Nanobody variants against a Flavobacteriaceae HPt domain-containing protein

The starting design was a nanobody (VHH) that laid all three CDR loops against a mostly helical surface of its target, an HPt domain-containing protein from Flavobacteriaceae. All structures and outcomes here were predicted by models, and none was tested in an experiment.

Target sequence: MEKPNLNYINNLSGNDDAFRGKIINTLKKELPKEVKEYYDQIEKGYFTEAAQIIHKIKHKIGIMGMEKSYYLTEEFERNLKNQSADSNAELKVEFNKILSTMQDFVDSL

Starting nanobody: QLQLVESGGGLVQAGGSMRLSCAASRNIDDYAMGWHRQAPGKQRELVAKIVLEGPSYADSVKGRFTISRDNTKNTVYLQMNSLKVEDTAVYYCAANRAFQTNIYWGQGTQVTVSS

Predicted structure:
């Protein structure tokens, strides 16, 4: 499983600990809410709404340096916008793994 | 291709305020966005940057300038207050993200602060 990291965030921040802290605090505040909203939307079959939440989560995947997960998530987002539910089963399973990994990492910060 | 277009520059008296805008040609949610400036004969310097909702500022503008973003409009703002003559420069919008080495730049907008 691809692992999240702080390399990009650290490169942007340099020695600016306040800036680094603001980014991390945003991740800690937003990610749990977005993950919860995603599961709610997907359970209800609201694929367009789920794609909107996935879009936000994708940016956090990118900021945490998960390149493979980012492009997988982009494909999943695109498929949900196109209402291609049958072709999404494998991507949905993989996305759930990405979410779990991200939440564990962000919680540990 | 991401295109960035700055606007809002012009002439302003010292002590005044001005807001710059940077319109992006596509969604910028996963970009680190920034404002740089270049005064005549000087090197381009970072003024402000924002990642998610976390801003950072150069010491010379801290407390006077505010960077913000409106992702629904694909736009980044620089609110400049208490302007000084030394803030006179061409201001450039910049964008990059984690998996790309290229920095996208706008064409710049002139800010002139008169005494």
């Amino acid at each position: 499983m691809e692992k999240p990291n702080l390399n990009y965030i650290n490169n942007l921040s340099g020695n600016d600990d306040a800036f680094r802290g603001k980014i991390i605090n945003t991740l800690k505040k937003e990610l749990p809410k977005e993950v919860k909203e995603y599961y709610d939307q997907i359970e209800k079959g609201y694929f367009t709404e789920a794609a909107q939440i996935i879009h936000k989560i994708k940016h956090k995947i990118g900021i945490m340096g998960m390149e493979k997960s980012y492009y997988l998530t982009e494909e999943f987002e695109r498929n949900l916008k196109n209402q291609s539910a049958d072709s999404n089963a494998e991507l949905k399973v993989e996305f759930n793994k990405i979410l779990s990994t991200m939440q564990d990492f962000v919680d540990s910060l | 291709q991401l295109q960035l277009v700055e606007s809002g520059g012009g002439l302003v008296q010292a002590g005044g305020s001005m807001r710059l805008s940077c319109a992006a040609s596509r969604n910028i949610d996963d970009y680190a966005m920034g404002w740089h400036r270049q005064a005549p004969g000087k090197q381009r310097e970072l003024v402000a940057k924002i990642v998610l909702e976390g801003p950072s500022y150069a010491d010379s503008v801290k407390g006077r300038f505010t960077i913000s973003r409106d992702n629904t409009k694909n736009t980044v703002y620089l609110q400049m207050n208490s302007l000084k003559v030394e803030d006179t420069a061409v201001y450039y919008c910049a964008a990059n993200r984690a998996f790309q080495t290229n920095i996208y730049w706008g064409q710049g907008t002139q800010v002139t602060v008169s005494s």

Numbering runs sequentially along each chain, with no antibody scheme, and all edits were to the binder. Its CDR1 lay by target His55, His59 and Tyr70, while CDR2 covered a nonpolar patch including target Leu12, Phe19, Ile23, Leu27 and Ile63. CDR3 reached target Tyr8 and the stretch from Gly62 to Tyr70. Each variant was compared with its parent, the best design up to that point.

The first edit, Ser56→Lys in CDR2, replaced a serine that hydrogen-bonded to target Asp16 and rested against target Phe19. It was predicted to impair binding. Lysine formed a salt bridge with Asp16, but binder Arg97 lost its hydrogen bond to target Tyr70 and binder Phe99 left target Gly65, suggesting that the longer side chain disturbed the fit elsewhere.

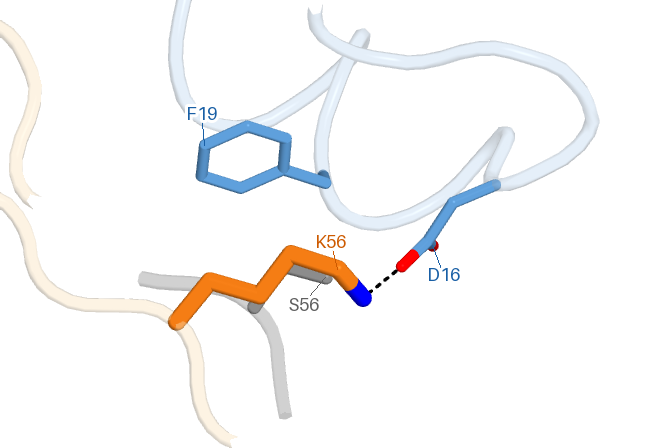
Ser56→Lys beside target Asp16 and Phe19, with the old side chain gray, the new one orange and target residues blue. Dashes in these pictures mark polar contacts in a single prediction; the description keeps to bonds found in a majority of the models.

Asp30→Pro changed a CDR1 residue that lay against target His59 and hydrogen-bonded to target Tyr70. Predicted binding stayed about level, and the parent was retained. Proline kept only the His59 contact, so the hydrogen bond seemed dispensable.

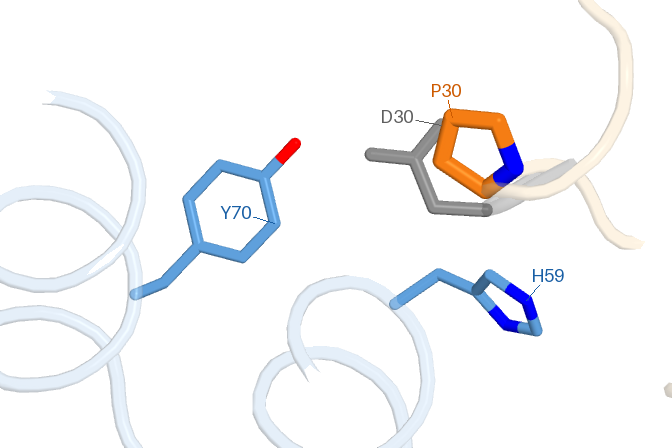
Asp30→Pro with target His59 and Tyr70.

In CDR3, Asn96→Val altered a residue that only grazed target Tyr8. Little change in binding was predicted, and the edit was not kept. A backbone hydrogen bond to Tyr8 appeared and binder Arg97 settled against target Tyr70, gains perhaps offset by binder Val51 leaving target Leu12.

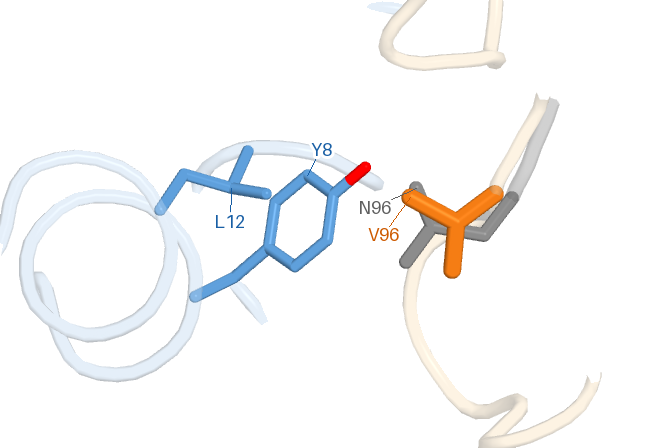
Asn96→Val with target Tyr8 and Leu12.

Phe99→Arg replaced the CDR3 ring lying across target Gly62, Gly65, Met66, Glu67 and Tyr70. This was predicted to impair binding severely, and the complex could not be modelled reliably. Glycines leave backbone exposed for a flat ring to rest on, a role that flexible, charged arginine probably could not fill.

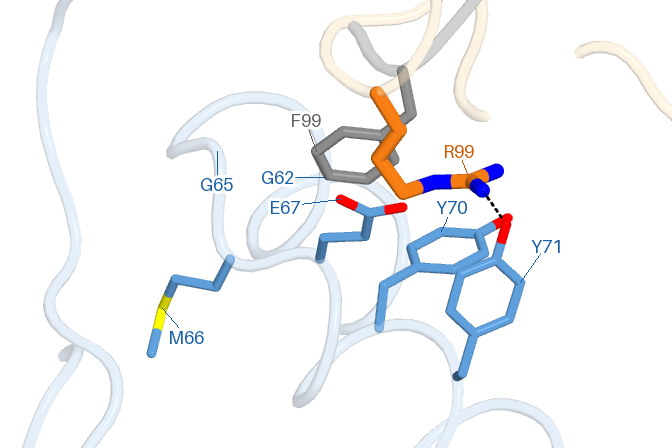
Phe99→Arg with target Gly62, Gly65, Met66, Glu67 and Tyr70.

Arg97→Leu exchanged a CDR3 side chain that hydrogen-bonded to target Tyr70. The prediction was impaired binding. Leucine merely brushed target Tyr8 and Tyr70, and binder Phe99 traded target Gly65 for Tyr71. Either the missing bond or the shifted ring may have been responsible.

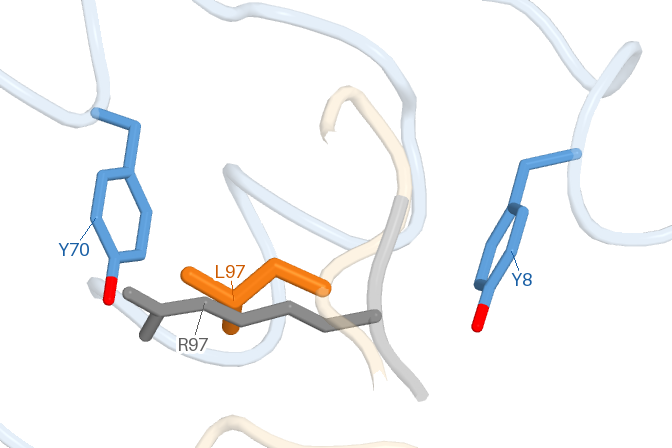
Arg97→Leu with target Tyr8 and Tyr70.

Phe99→Tyr added a hydroxyl to the ring covering target Gly62, Gly65 and their neighbours. Predicted binding was greatly impaired, with no dependable placement of the nanobody. The site may have lacked room or a hydrogen-bond partner for the hydroxyl, which is costly to bury unpaired.

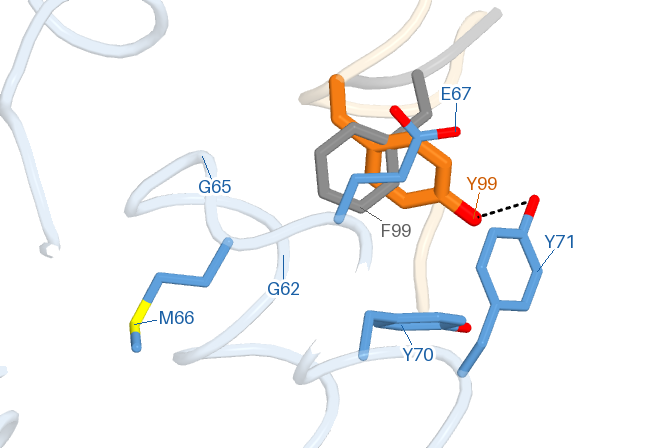
Phe99→Tyr with target Gly62, Gly65, Met66, Glu67 and Tyr70.

Gly54→Ala added a methyl group where CDR2 skimmed target Phe19 and Lys22. The edit was predicted to improve binding, and this variant became the parent. Alanine sat against both residues, probably filling a small gap, and may also have made the loop less flexible.

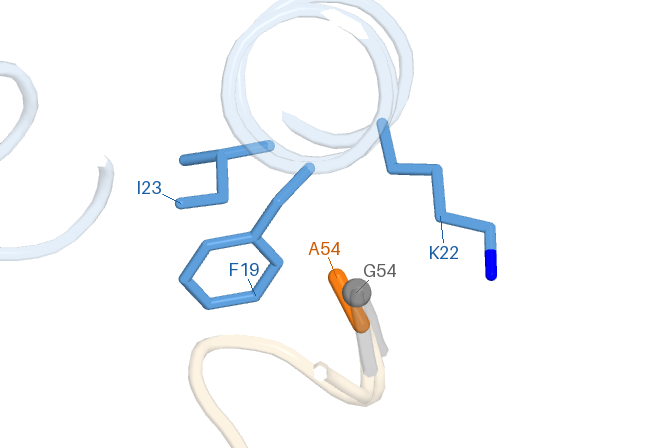
Gly54→Ala with target Phe19, Lys22 and Ile23.

Val51→Leu lengthened a CDR2 side chain touching target Leu12, Phe19 and Ile23. Predicted binding improved, and the edit joined Ala54 in the parent. Leucine gave up Phe19 but reached target Tyr8 and Ile63, apparently spanning the nonpolar patch more fully. Elsewhere, binder Asp29 and Asp30 gained contact with target His59 as binder Leu52 lost it.

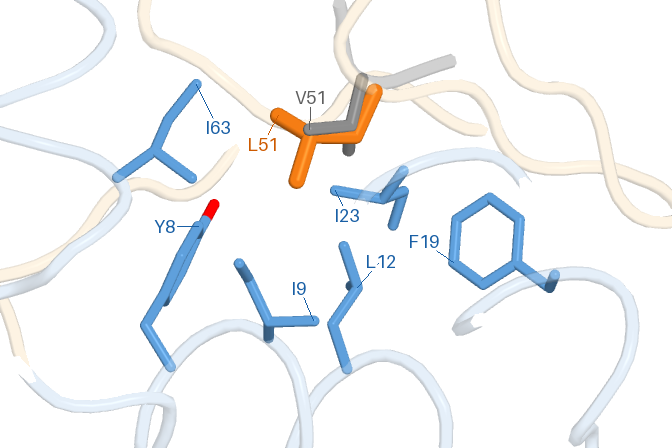
Val51→Leu among target Tyr8, Leu12, Phe19, Ile23 and Ile63.

Asn96→Thr changed a residue that now hydrogen-bonded to target Tyr8 through both backbone and side chain. The prediction was essentially unchanged, so the parent stood. Threonine made both bonds, which likely made it an equivalent substitute.

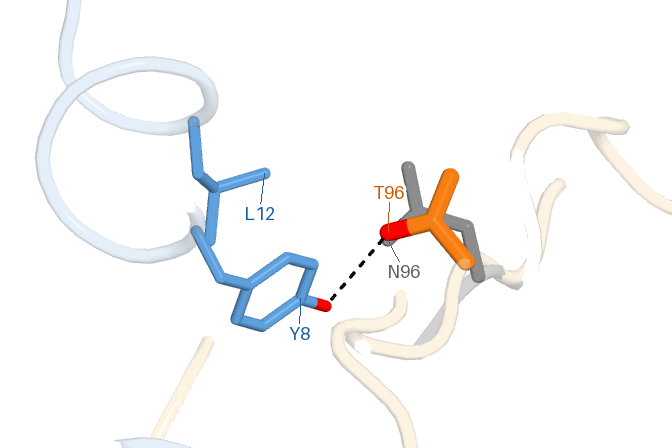
Asn96→Thr with target Tyr8 and Leu12.

One variant combined Tyr31→His, Phe99→Leu and Thr101→Phe. In the parent, Tyr31 grazed target Tyr8, Phe99 covered the surface around target Gly65, and Thr101 had no lasting contact. Together the edits were predicted to impair binding. His31 and Phe101 added no contacts, Leu99 missed target Met66, and hydrogen bonds from binder Asp30 to target Tyr70 and binder Asn96 to target Tyr8 disappeared. Losing the ring at 99 was a plausible cause, though it was not isolated.

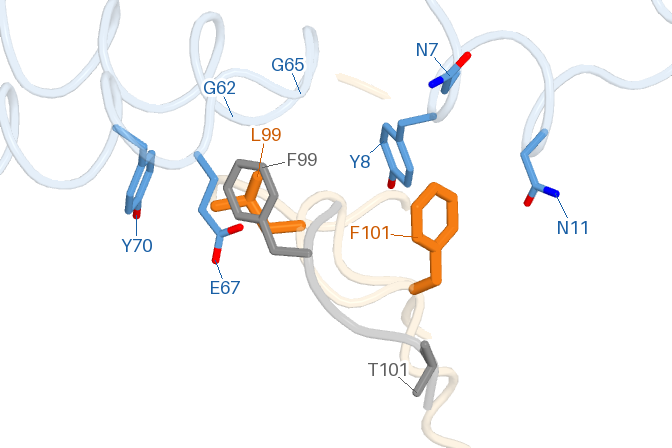
Phe99→Leu and Thr101→Phe with target Tyr8, Gly62, Gly65, Glu67 and Tyr70.

Ala32→Val, Pro55→Ile and Ser56→Asp also came together. Ala32 touched target Leu12 and made a backbone hydrogen bond to target Tyr8, Pro55 skimmed target Phe19 and Lys22, and Ser56 bonded to target Asp16. Impaired binding was predicted. Val32 kept its contacts and Ile55 stayed marginal, but Asp56 lay near target Asp16 and binder Glu53 near target Glu30. Repulsion between these acids may have contributed, as may rearranged hydrogen bonds in CDR1.

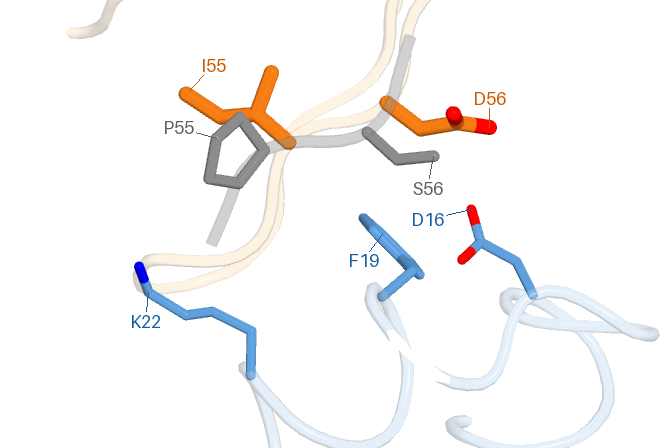
Ser56→Asp and Pro55→Ile with target Asp16, Phe19 and Lys22.

Asp29→Glu extended a CDR1 acid that hydrogen-bonded to target His55 and His59. Predicted binding hardly moved, and the edit was dropped. Glutamate still bonded to His55, while binder Asp30 took up a bond to His59, possibly compensating.

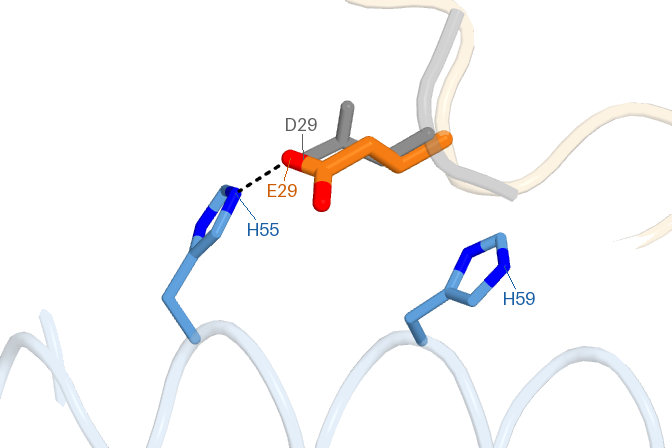
Asp29→Glu with target His55 and His59.

Thr101→Phe was then made alone, at a position with no consistent hold on the target. It was neutral for predicted binding and was not retained. The ring found no steady partner either, suggesting that the earlier variant containing it had suffered from its edits at 31 or 99.

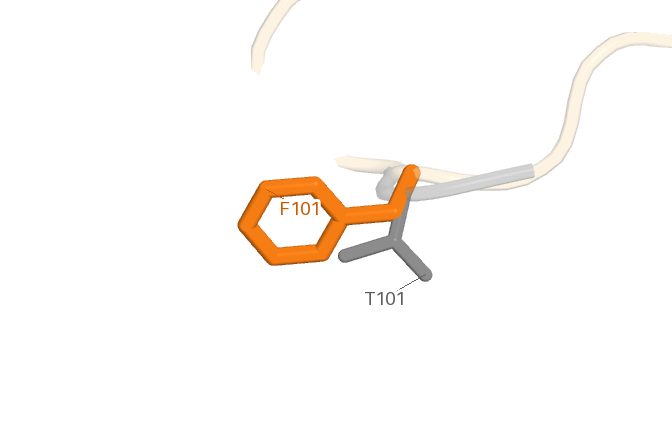
Thr101→Phe, with no target residue near enough to draw.

Pro55→Tyr placed an aromatic side chain where proline lightly touched target Phe19 and Lys22. The prediction roughly matched that of the parent, which remained. Tyrosine only brushed Phe19, so its bulk apparently went unused. Binder Glu53 again approached target Glu30, here without evident cost.

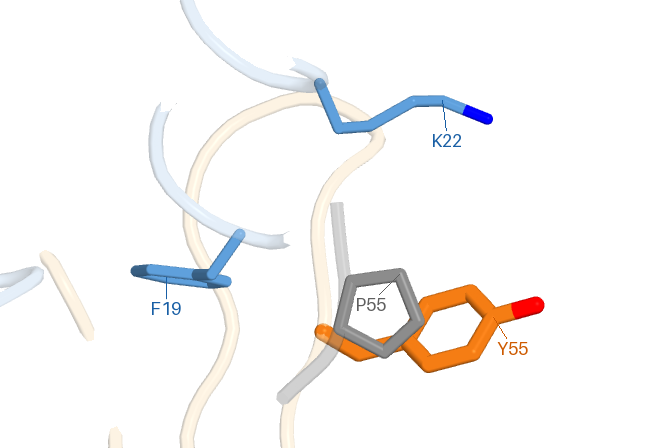
Pro55→Tyr with target Phe19 and Lys22.

The next variant carried Ala32→Gly, Ser56→Gly and Ala98→Pro. Both alanines had contacted target Tyr8, Ala32 also target Leu12, and the serine target Asp16 and Phe19. No clear change in binding was predicted, and the set was not adopted. Gly32 lost Leu12 and Gly56 lost the hydrogen bond to Asp16, while Pro98 reached target Gly62 and binder Lys49 formed a salt bridge with Asp16. Gains and losses may have cancelled.

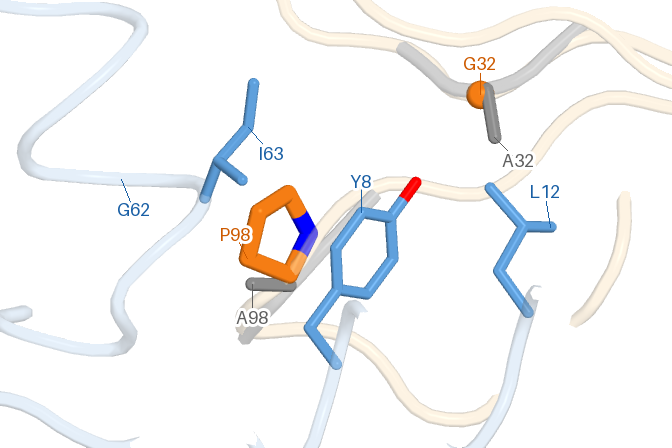
Ala98→Pro and Ala32→Gly with target Tyr8, Leu12, Gly62 and Ile63.

Asp30→Ile, Glu53→Asp and Ala98→Pro followed as a set. Asp30 had touched target His59 and bonded to target Tyr70, Glu53 had no stable partner, and Ala98 rested on target Tyr8. The combination was predicted to improve binding and became the parent. Ile30 lay against both His59 and Tyr70, and Pro98 added target Gly62, although Asp53 sat near the like charge of target Glu30. Extra nonpolar contact probably outweighed any repulsion, but no single edit could be credited.

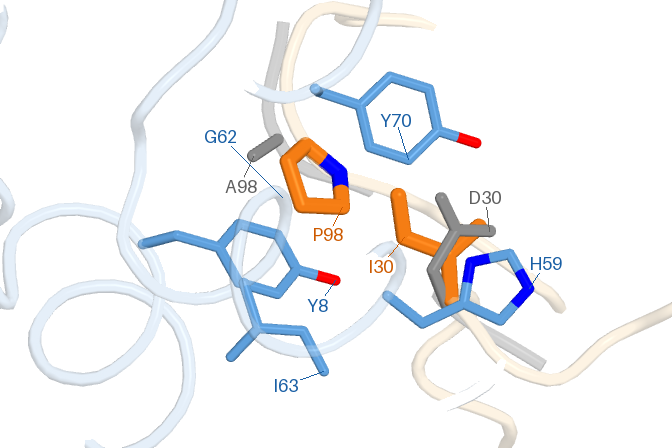
Asp30→Ile and Ala98→Pro with target Tyr8, His59, Gly62 and Tyr70.

Asp29→Glu, Asn96→Ile and Phe99→Leu changed residues that respectively touched target His59, bonded to target Tyr8 and covered the surface around target Gly65. They were predicted to impair binding sharply. Glu29 gained a hydrogen bond to target His55, but Ile96 kept only the backbone bond to Tyr8, and Leu99 held only target Gly65 and Glu67. Loosening CDR3 in two places was the likely cause.

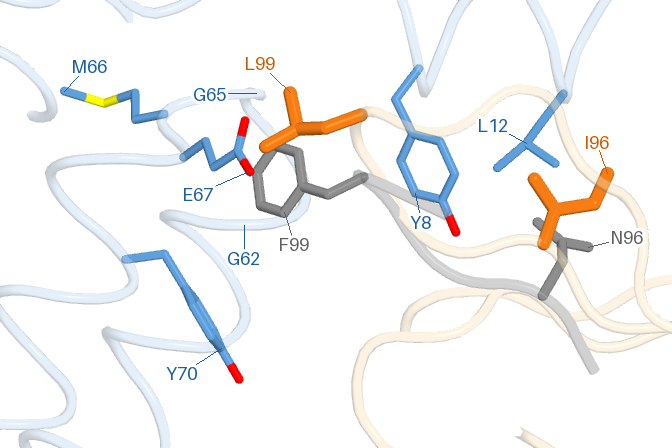
Phe99→Leu and Asn96→Ile with target Tyr8, Gly62, Gly65, Met66, Glu67 and Tyr70.

Asp29→Glu was also made singly on this parent, where the aspartate rested against target His59. Predicted binding was much the same, and the parent was kept. Glutamate added the bond to target His55 to no apparent benefit. This pointed to the CDR3 edits as the source of the preceding loss.

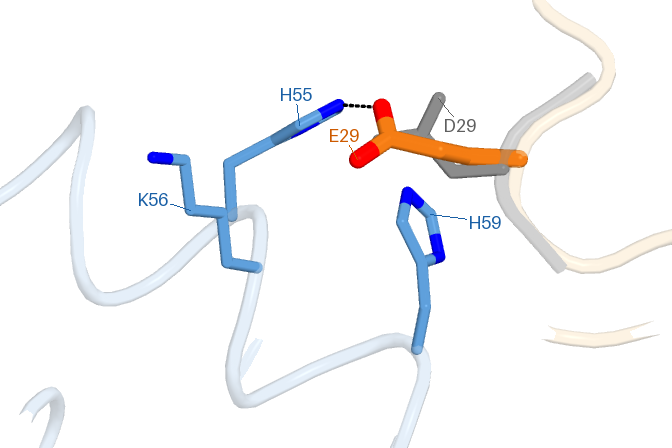
Asp29→Glu with target His55, Lys56 and His59.

The best design overall carried Asp30→Ile, Val51→Leu, Glu53→Asp, Gly54→Ala and Ala98→Pro. Together these were predicted to improve binding greatly over the start, and the interface was modelled with confidence.

Final nanobody: QLQLVESGGGLVQAGGSMRLSCAASRNIDIYAMGWHRQAPGKQRELVAKILLDAPSYADSVKGRFTISRDNTKNTVYLQMNSLKVEDTAVYYCAANRPFQTNIYWGQGTQVTVSS

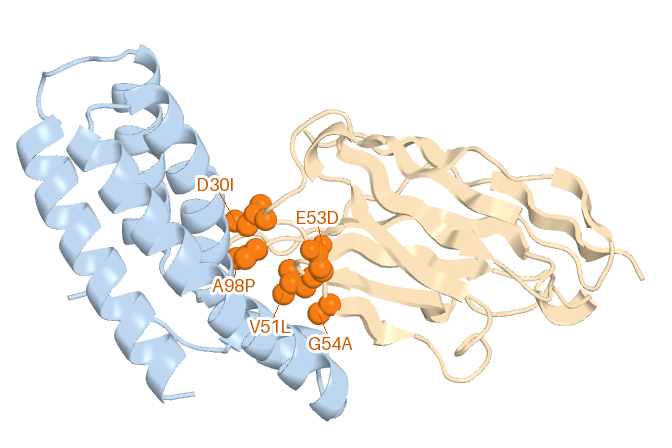
The final complex, with the target pale blue, the binder pale orange and side chains that differ from the start as orange spheres.

Overall, the predictions favored closely fitted nonpolar side chains on the binder: phenylalanine at 99 over target Gly62 and Gly65, leucine at 51 alongside the unedited Leu52 on the patch around target Ile23 and Ile63, and alanine at 54 against target Phe19. Isoleucine at 30 and proline at 98 extended that contact, though they were favored only as a set with Asp53. Small polar residues suited binder position 56, facing target Asp16, and position 96, facing target Tyr8, while the single edits at 29, 55 and 101 offered little. The predictions argued most strongly against arginine or tyrosine at 99, and also against lysine at 56 and leucine at 97. Leucine at 99 and aspartate at 56 looked best avoided too, although that evidence came only from combined edits.